The target is a cysteine methyltransferase from Actinomycetes, and the binder is a 90-residue minibinder.

Target sequence: MERVREPDEFAERVLDLVERIPPGMVMSYGDVAEYLGEGGPRQVGRVMSLWGGGVPWWRVIRADGSAPPGHEARARAHWREEGTALRGDRVDMRHARWPGP

Starting binder sequence: SLSKEFIKYLKENGVTDEKTLKKLEAAEEFLKELEEEGKLKDYLQNFDSEEEDKLAEKFVEENGIFSSIDDLIDYIMAYLSMYNEFLDSQ

Co-folded model of the target and the binder:
């Protein structure tokens, strides 16, 4: 599998925003796109999948409060450490959603 | 199929559910099909190509593992993230 090139300007805007999400709070992929006024959840998800390893990726989640596939155990550990409001095995979006800076 | 080394990496990092592993394998298969058709690079840059979405739709219909194109895309994203981590760990 060929490695993906460096982040473009949109990707940098996504990553910069994600770095600003406070501990214990989250945004959905759609929330990020809406705040930036650019792209959609797919494009934000792409950025996170390719370059999200260096930012608090567990704070960007699916709209239903679940972690991306395969990331559930690691995300739960981070959520517990940060005191993120949970509902069952998912983030309680009503209480943990961050509206942006 | 996923390589033995990558499967070991996934399991060491908490990915042990067989349904999840099967979906990651299928996502890899789709990406390999795009690569064979010379379309992978464009797909990874945009995730927004009408042509590749038609291929994804057909794959979902024929493969029967994913409930929707969005389900497949979720696993493509998960695959890419974990595979890049795996490569960096080697």
């Amino acid at each position: 599998m060929e490695r993906v090139r460096e982040p473009d300007e949109f990707a940098e805007r996504v990553l910069d925003l994600v770095e600003r999400i406070p501990p214990g709070m989250v945004m959905s992929y759609g929330d990020v796109a809406e705040y930036l006024g650019e792209g959609g959840p797919r494009q934000v998800g792409r950025v996170m999948s390719l370059w999200g390893g260096g930012v608090p990726w567990w704070r960007v989640i699916r709209a239903d409060g679940s972690a991306p596939p395969g990331h559930e155990a690691r995300a739960r550990a981070h959520w517990r450490e940060e005191g993120t409001a949970l509902r069952g095995d998912r983030v309680d979006m009503r209480h943990a959603r961050w509206p942006g800076p | 199929s996923l390589s033995k080394e990558f499967i070991k990496y996934l399991k060491e990092n908490g990915v042990t559910d067989e349904k999840t592993l099967k979906k990651l394998e299928a996502a890899e298969e789709f990406l390999k099909e795009l690569e064979e058709e010379g379309k992978l690079k464009d797909y990874l840059q945009n995730f927004d190509s009408e042509e590749e979405d038609k291929l994804a739709e057909k794959f979902v219909e024929e493969n029967g593992i994913f409930s929707s194109i969005d389900d497949l895309i979720d696993y493509i994203m998960a695959y890419l993230s974990m595979y890049n981590e795996f490569l960096d760990s080697q």

Every structure here, and every gain, loss or tie in binding, is a computed estimate and not a laboratory measurement.

## Variant 1: M82F

Start on the binder's helix 5, at M82. Its flexible, nonpolar side chain rests against G70 and H71 of the target. The edit swaps it for a flat aromatic ring. Is the M82F variant predicted to be a stronger binder?

Result: Yes, stronger, by a plain margin in the prediction. F82 keeps the same two neighbours, G70 and H71. The likely reason is that a rigid aromatic ring suits this nonpolar contact better than a floppy methionine. M82F is carried forward, so the parent now has F82.

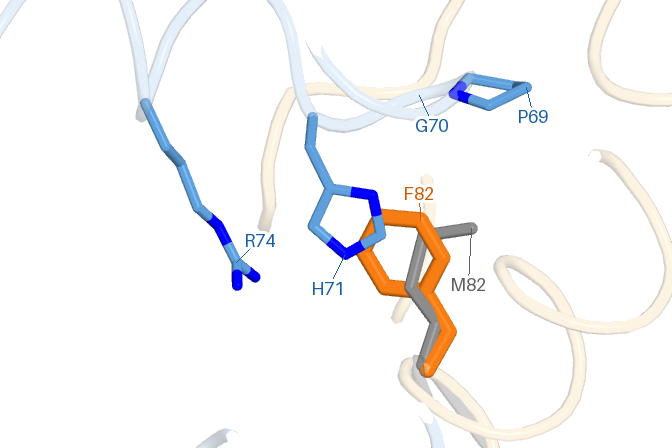
Close-up of M82F, with the old side chain in gray, the new one in orange and target residues P69, G70, H71 and R74 in blue. Dashes in these pictures mark polar contacts in a single prediction; a bond that most other predictions lack is treated as absent in the text.

## Variant 2: F82T + D88N

Two edits arrive together on helix 5. F82 packs against the target's G70 and H71, while D88, near the end of the helix, sits loosely by the target's R3. Threonine is small and partly polar; asparagine has aspartate's shape without its charge. With both edits in place, would the binder be expected to hold the target more firmly?

Result: No, far less firmly, according to the prediction. T82 only grazes G70 and H71, and N88 has no lasting contact with the target. A smaller side chain at 82 and a lost negative charge beside an arginine could each hurt, and this pair can't tell us how much each matters. The parent keeps F82 and D88.

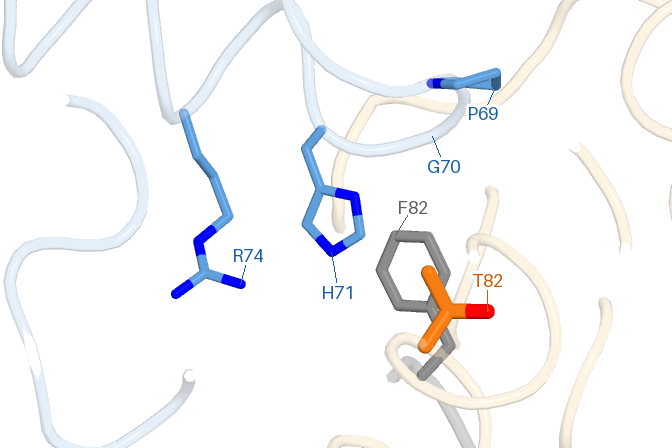
Close-up of F82T, with target residues P69, G70, H71 and R74.

## Variant 3: K41F + Q45E

Now to helix 3. K41 forms a salt bridge with the target's E2, and Q45 lies at the edge of the target's R46. One edit replaces a positive charge with an aromatic ring; the other gives position 45 a negative charge. Does the pair favour binding or disfavour it?

Result: Neither, it seems; the predicted binding is about the same. F41 has no steady partner on the target, and E45 stays at the margin of R46. Elsewhere, the binder's N84 now packs against the target's R3. Perhaps the K41 salt bridge contributes little, being near the target's chain end, though a small loss and a small gain could also cancel. The parent is unchanged.

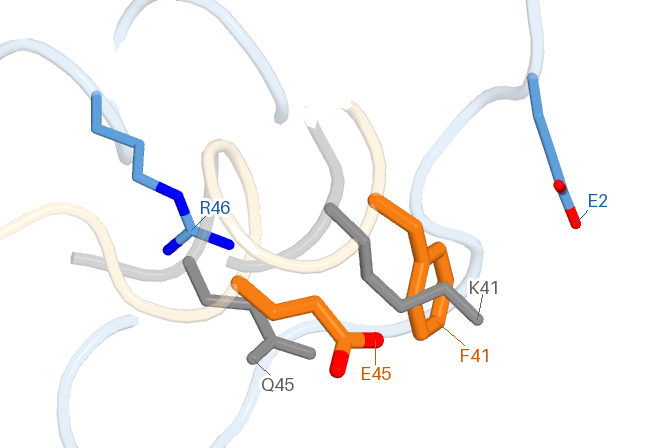
Close-up of K41F and Q45E, with target residues E2 and R46.

## Variant 4: M77F + F82D

Back on helix 5, M77 nestles against the target's G45 and S49, and F82 covers G70 and H71. The edits put a bulkier ring at 77 and a short, charged side chain at 82. Does predicted binding survive them intact?

Result: No, it weakens greatly in the prediction. Yet the contact list looks richer: F77 reaches R42, G45, R46 and S49, while D82 hydrogen-bonds to H71 and forms a salt bridge with R74. Polar contacts at 82 may not repay the loss of the nonpolar ring, but the two edits came together, so F77 may share the blame. The parent stands.

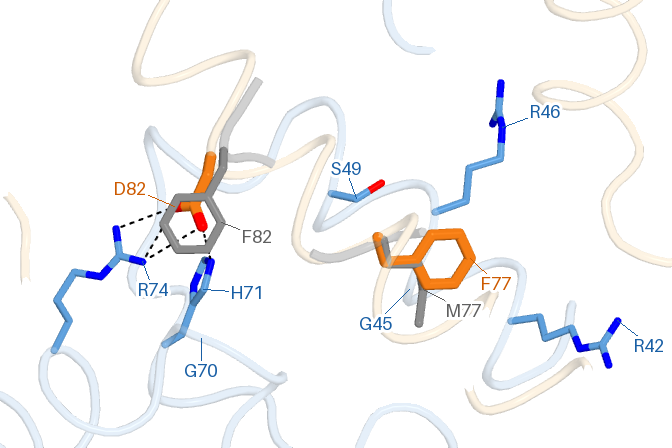
Close-up of M77F and F82D, with target residues R42, G45, R46, S49, G70, H71 and R74.

## Variant 5: Q45E

Here is one of the helix 3 edits by itself. Q45 makes only slight contact with the target's R46, and glutamate would offer that arginine an opposite charge. Good or bad for predicted binding: Q45E?

Result: Neither good nor bad, by the prediction. E45 remains at the fringe of R46, and N84 again packs on the target's R3. An opposite charge probably earns little when it forms no firm salt bridge. The parent keeps Q45.

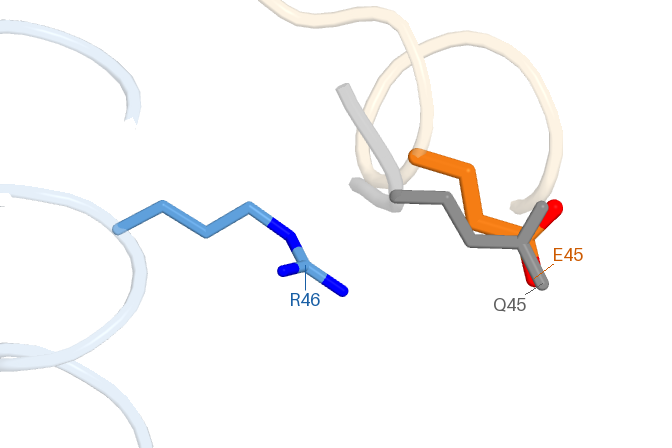
Close-up of Q45E, with target residue R46.

## Variant 6: A78I

A78, on helix 5, is a small residue pressed against the target's P69. Isoleucine is also nonpolar, but much larger and branched. Explain what A78I is predicted to do to the binder's hold.

Result: It impairs binding badly, in the prediction. I78 still touches P69, but changes appear around it: F47's backbone hydrogen bond to the target's R42 disappears, and D74 no longer packs on P69. M77 and N84 pick up contacts with S49 and R3, evidently without compensating. The likely reason is bulk, with the larger side chain crowding a close contact. The parent keeps A78.

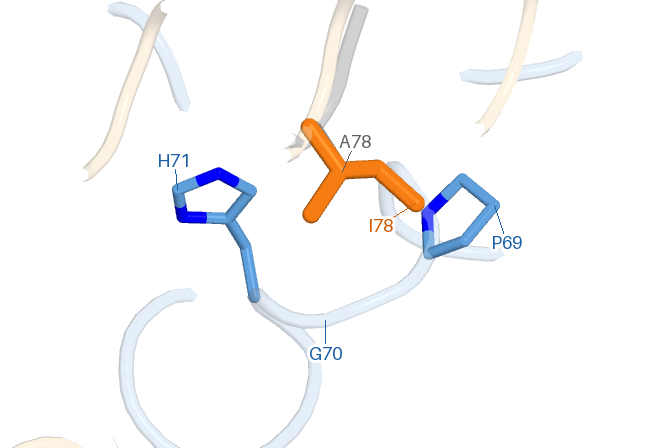
Close-up of A78I, with target residues P69, G70 and H71.

## Variant 7: M77V

M77 packs on the target's G45 and S49. Valine is nonpolar too, but shorter and branched. Is the M77V variant predicted to be a stronger binder?

Result: No, it's a weaker binder, by a plain predicted margin. V77 touches the same G45 and S49, and N84 even gains contacts with R3 and the backbone of S49. A shorter side chain probably fills the space less well than methionine. The parent keeps M77.

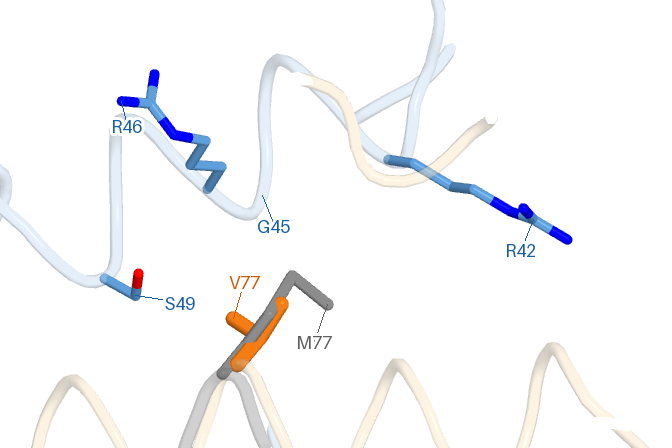
Close-up of M77V, with target residues R42, G45, R46 and S49.

## Variant 8: K41Y + F82K

K41 has its salt bridge with the target's E2, and F82 its packing against G70 and H71. The edits bring an aromatic side chain to 41 and a long, positively charged one to 82. Would this variant be expected to grip the target more firmly?

Result: No, far less firmly, in the prediction. Y41 packs on the target's R5. K82 still packs on G70 and H71, and adds a hydrogen bond to the backbone of G70, but its charge lies close to the target's R74, also positive. That repulsion is a plausible cause, though Y41's share can't be separated out. The parent is unchanged.

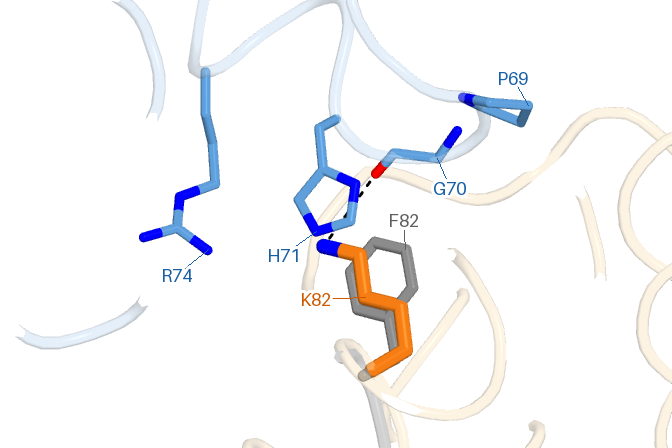
Close-up of F82K, with target residues P69, G70, H71 and R74.

## Variant 9: E85D

One turn along helix 5 from position 82, E85 forms a salt bridge with the target's R74. Aspartate carries the same charge on a side chain one carbon shorter. Does E85D favour predicted binding or disfavour it?

Result: It disfavours it, plainly, in the prediction. D85 loses R74 and only skims the target's G53. The charge is unchanged, so reach is the likely problem. The parent keeps E85.

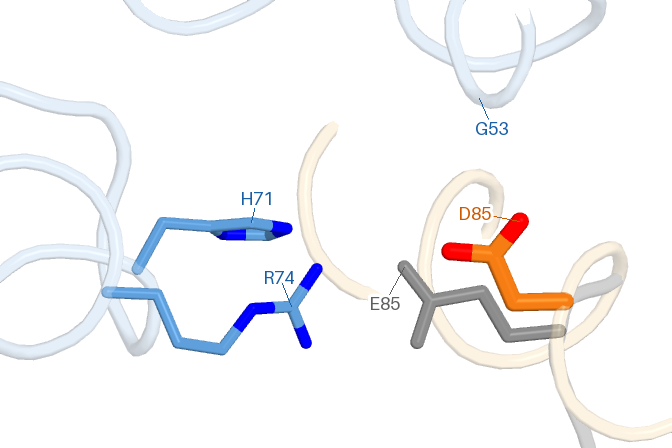
Close-up of E85D, with target residues G53, H71 and R74.

## Variant 10: D71E + L72F

What about residues that don't meet the target? D71 and L72, early in helix 5, have no steady contact with it. One edit lengthens an acid, and the other turns a leucine into an aromatic ring. Does predicted binding survive intact?

Result: Yes, and it improves plainly in the prediction. Neither new residue touches the target. L44 now packs on the target's V4 and Y83 on its M1, while F47's hydrogen bond to R42, D74's salt bridge with R62 and S81's packing on S49 are lost. These contacts don't explain the gain, and neither edit can claim it alone. Both are carried forward: the parent now has F82, E71 and F72.

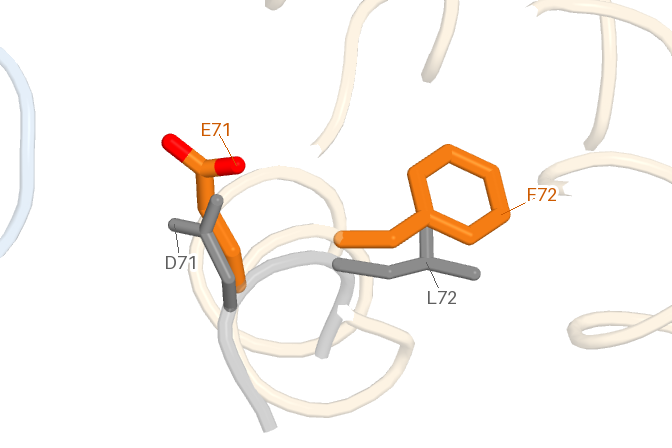
Close-up of D71E and L72F, with no target residue near enough to be drawn.

## Variant 11: L44Q + I73Q

In this parent, L44 on helix 3 packs on the target's V4, and its backbone hydrogen-bonds to R46. I73 on helix 5 packs on R42. Both edits replace a greasy side chain with a polar one. Good or bad for predicted binding?

Result: Bad, by a plain margin in the prediction. Q44 and Q73 make only glancing contacts, and the backbone bond to R46 goes. D70 also loses its salt bridge with R42, while D74 regains one with R62. Losing nonpolar surface at two places is the likely cause, though the pair doesn't show which matters more. The parent keeps L44 and I73.

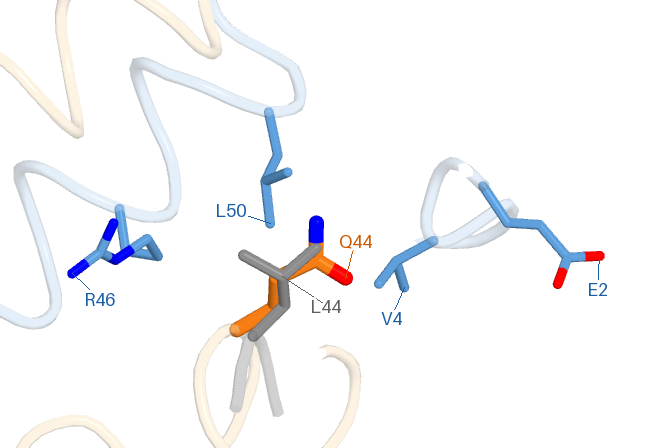
Close-up of L44Q, with target residues E2, V4, R46 and L50.

## Variant 12: Q45E

The parent has changed since this edit was tried, so it is worth asking again. Q45 still only brushes the target's R46. Explain what Q45E is predicted to do now.

Result: It leaves binding about unchanged, in the prediction. E45 sits as loosely by R46 as Q45 did, although S81 now packs on the target's S49. As before, a charge without a firm partner seems to count for little. The parent keeps Q45.

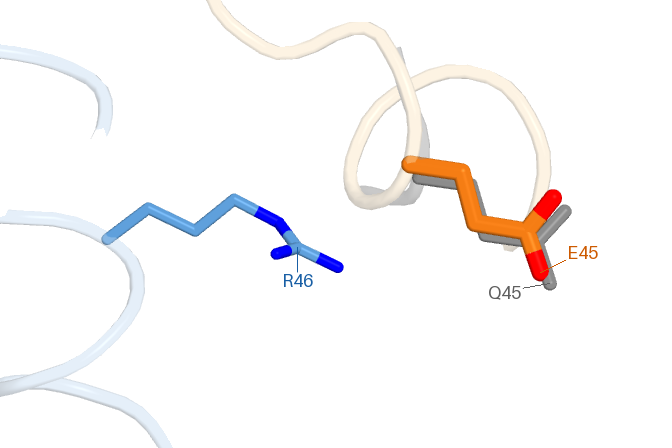
Close-up of Q45E in the newer parent, with target residue R46.

## Variant 13: E52G + I69L

Two more residues sit away from the target: E52 on helix 4 and I69 on helix 5. Glycine removes a side chain altogether, while leucine merely rearranges isoleucine's carbons. Is this variant predicted to be a stronger binder?

Result: Yes, stronger, by a plain predicted margin. Neither new residue touches the target. F47's backbone hydrogen bond to R42 returns, but D70's salt bridge with that same arginine is lost. The contacts give no clear reason, and the credit can't be divided. Both edits are carried forward, so the parent now has F82, E71, F72, G52 and L69.

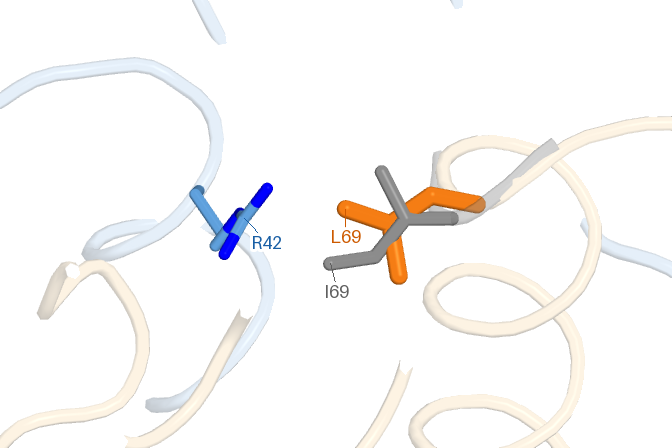
Close-up of I69L, with target residue R42.

## Variant 14: L44F

L44's backbone hydrogen-bonds to the target's R46. Phenylalanine would keep the position nonpolar but make it larger. With L44F, would the binder be expected to hold on more firmly?

Result: No, less firmly, by a plain margin in the prediction. F44 keeps the backbone bond to R46, but nearby D48 stops packing on the target's Q43. The ring may be too bulky here, though the contacts offer only a thin explanation. The parent keeps L44.

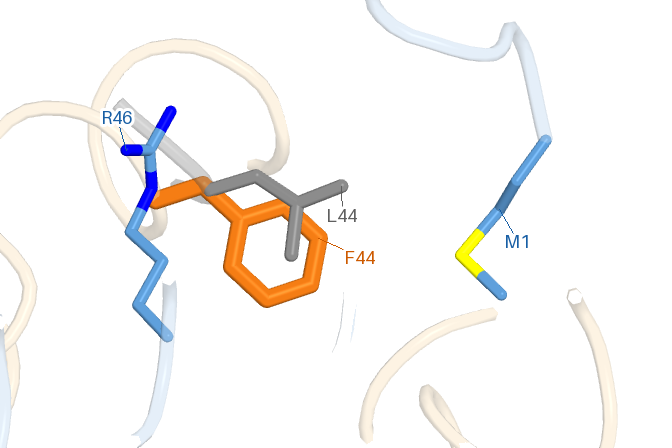
Close-up of L44F, with target residues M1 and R46.

## Variant 15: F47E + F82N

F47, in a loop, packs on the target's R42 and R46, and its backbone hydrogen-bonds to R42. F82 packs on G70 and H71. Both rings are replaced, one by an acid and the other by a small polar residue. Do the edits favour predicted binding or disfavour it?

Result: They disfavour it strongly, in the prediction. E47 does find a salt bridge with R46 and new contacts with Q43, but N82 merely skims its neighbours, and D48 loses Q43. The new charge pairing evidently doesn't make up for two lost aromatic rings, whose shares remain unknown. The parent keeps both.

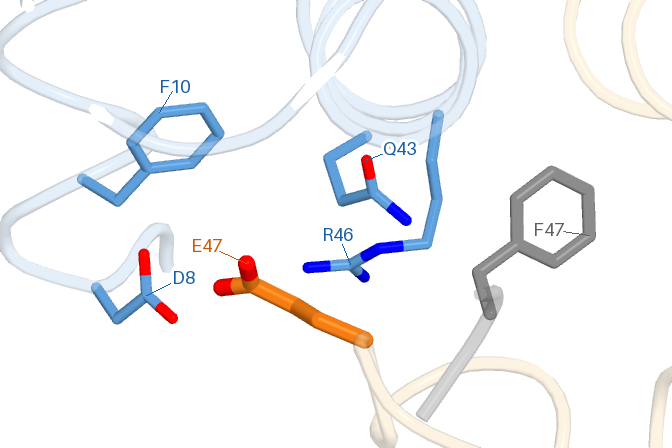
Close-up of F47E, with the old binder laid onto the new pose and target residues D8, F10, Q43 and R46.

## Variant 16: N84F

N84, on helix 5, hydrogen-bonds through its side chain to the backbone of the target's S49. Phenylalanine gives up that polar group for a large ring. Does predicted binding survive N84F intact?

Result: Yes, intact, and about equal in the prediction. F84 packs on the target's E2, R3 and L50, and L80 reaches M1. New nonpolar contact probably offsets the lost hydrogen bond. With no clear gain, the parent keeps N84.

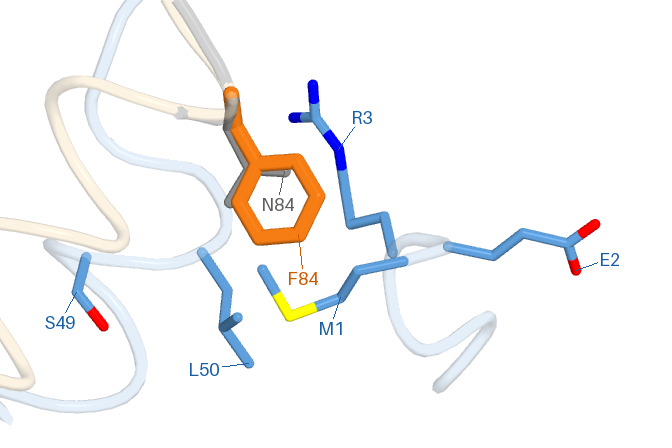
Close-up of N84F, with target residues M1, E2, R3, S49 and L50.

## Variant 17: F82T

Threonine returns to position 82, this time unaccompanied. F82 still packs on the target's G70 and H71. Good or bad for predicted binding: F82T?

Result: Bad, and by a large margin in the prediction. T82 only grazes G70, H71 and R74. E85 gains a hydrogen bond to H71 and N84 packs on R3, but S81 loses its backbone bond to S49. Since nothing else was edited, the loss follows from removing F82, probably because threonine offers too little nonpolar surface. The parent stands.

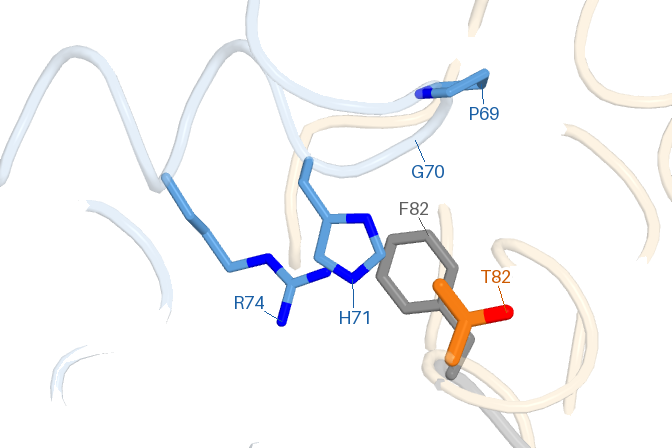
Close-up of F82T in the newer parent, with target residues P69, G70, H71 and R74.

## Where does the binder end up?

The best design carries M82F, D71E, L72F, E52G and I69L, and is predicted to bind far better than the start.

Final binder sequence: SLSKEFIKYLKENGVTDEKTLKKLEAAEEFLKELEEEGKLKDYLQNFDSEEGDKLAEKFVEENGIFSSLDEFIDYIMAYLSFYNEFLDSQ

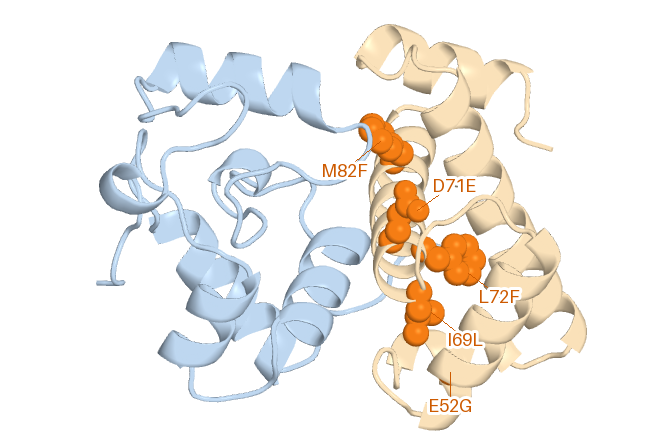
The whole final complex, target in pale blue and binder in pale orange, with the side chains that differ from the start as orange spheres.

## What does this target want from a binder?

The predictions favor a helix 5 that carries most of the interface, supported by helix 3 and the loop after it. Position 82 gives the clearest lesson: facing the target's G70 and H71, it wants an aromatic ring. Methionine is predicted to be weaker and threonine much weaker, and every variant with a charged or polar residue there falls far behind, though those came with other edits.

Nearby, fit matters. Position 77 favors methionine over the shorter valine, with phenylalanine unresolved. Position 78 wants something small against P69, and position 85 wants glutamate, long enough to reach R74. On helix 3, position 44 favors leucine over a larger ring, and probably over a polar residue. Nonpolar side chains at 47 and 73 also look worth keeping, though neither was tested alone.

Some positions are forgiving: 45 accepts glutamine or glutamate, and 84 accepts asparagine or phenylalanine. The acids at 53, 74 and 88 pair with target arginines in the final model, which makes them sensible to keep, but none was tested by itself.

What should be avoided? Bulk in tight places, shortened side chains where reach matters, and polar replacements for buried nonpolar contacts, even when they promise new hydrogen bonds or salt bridges. And residues away from the target deserve attention too: two pairs of such edits brought predicted gains that the contacts alone don't explain.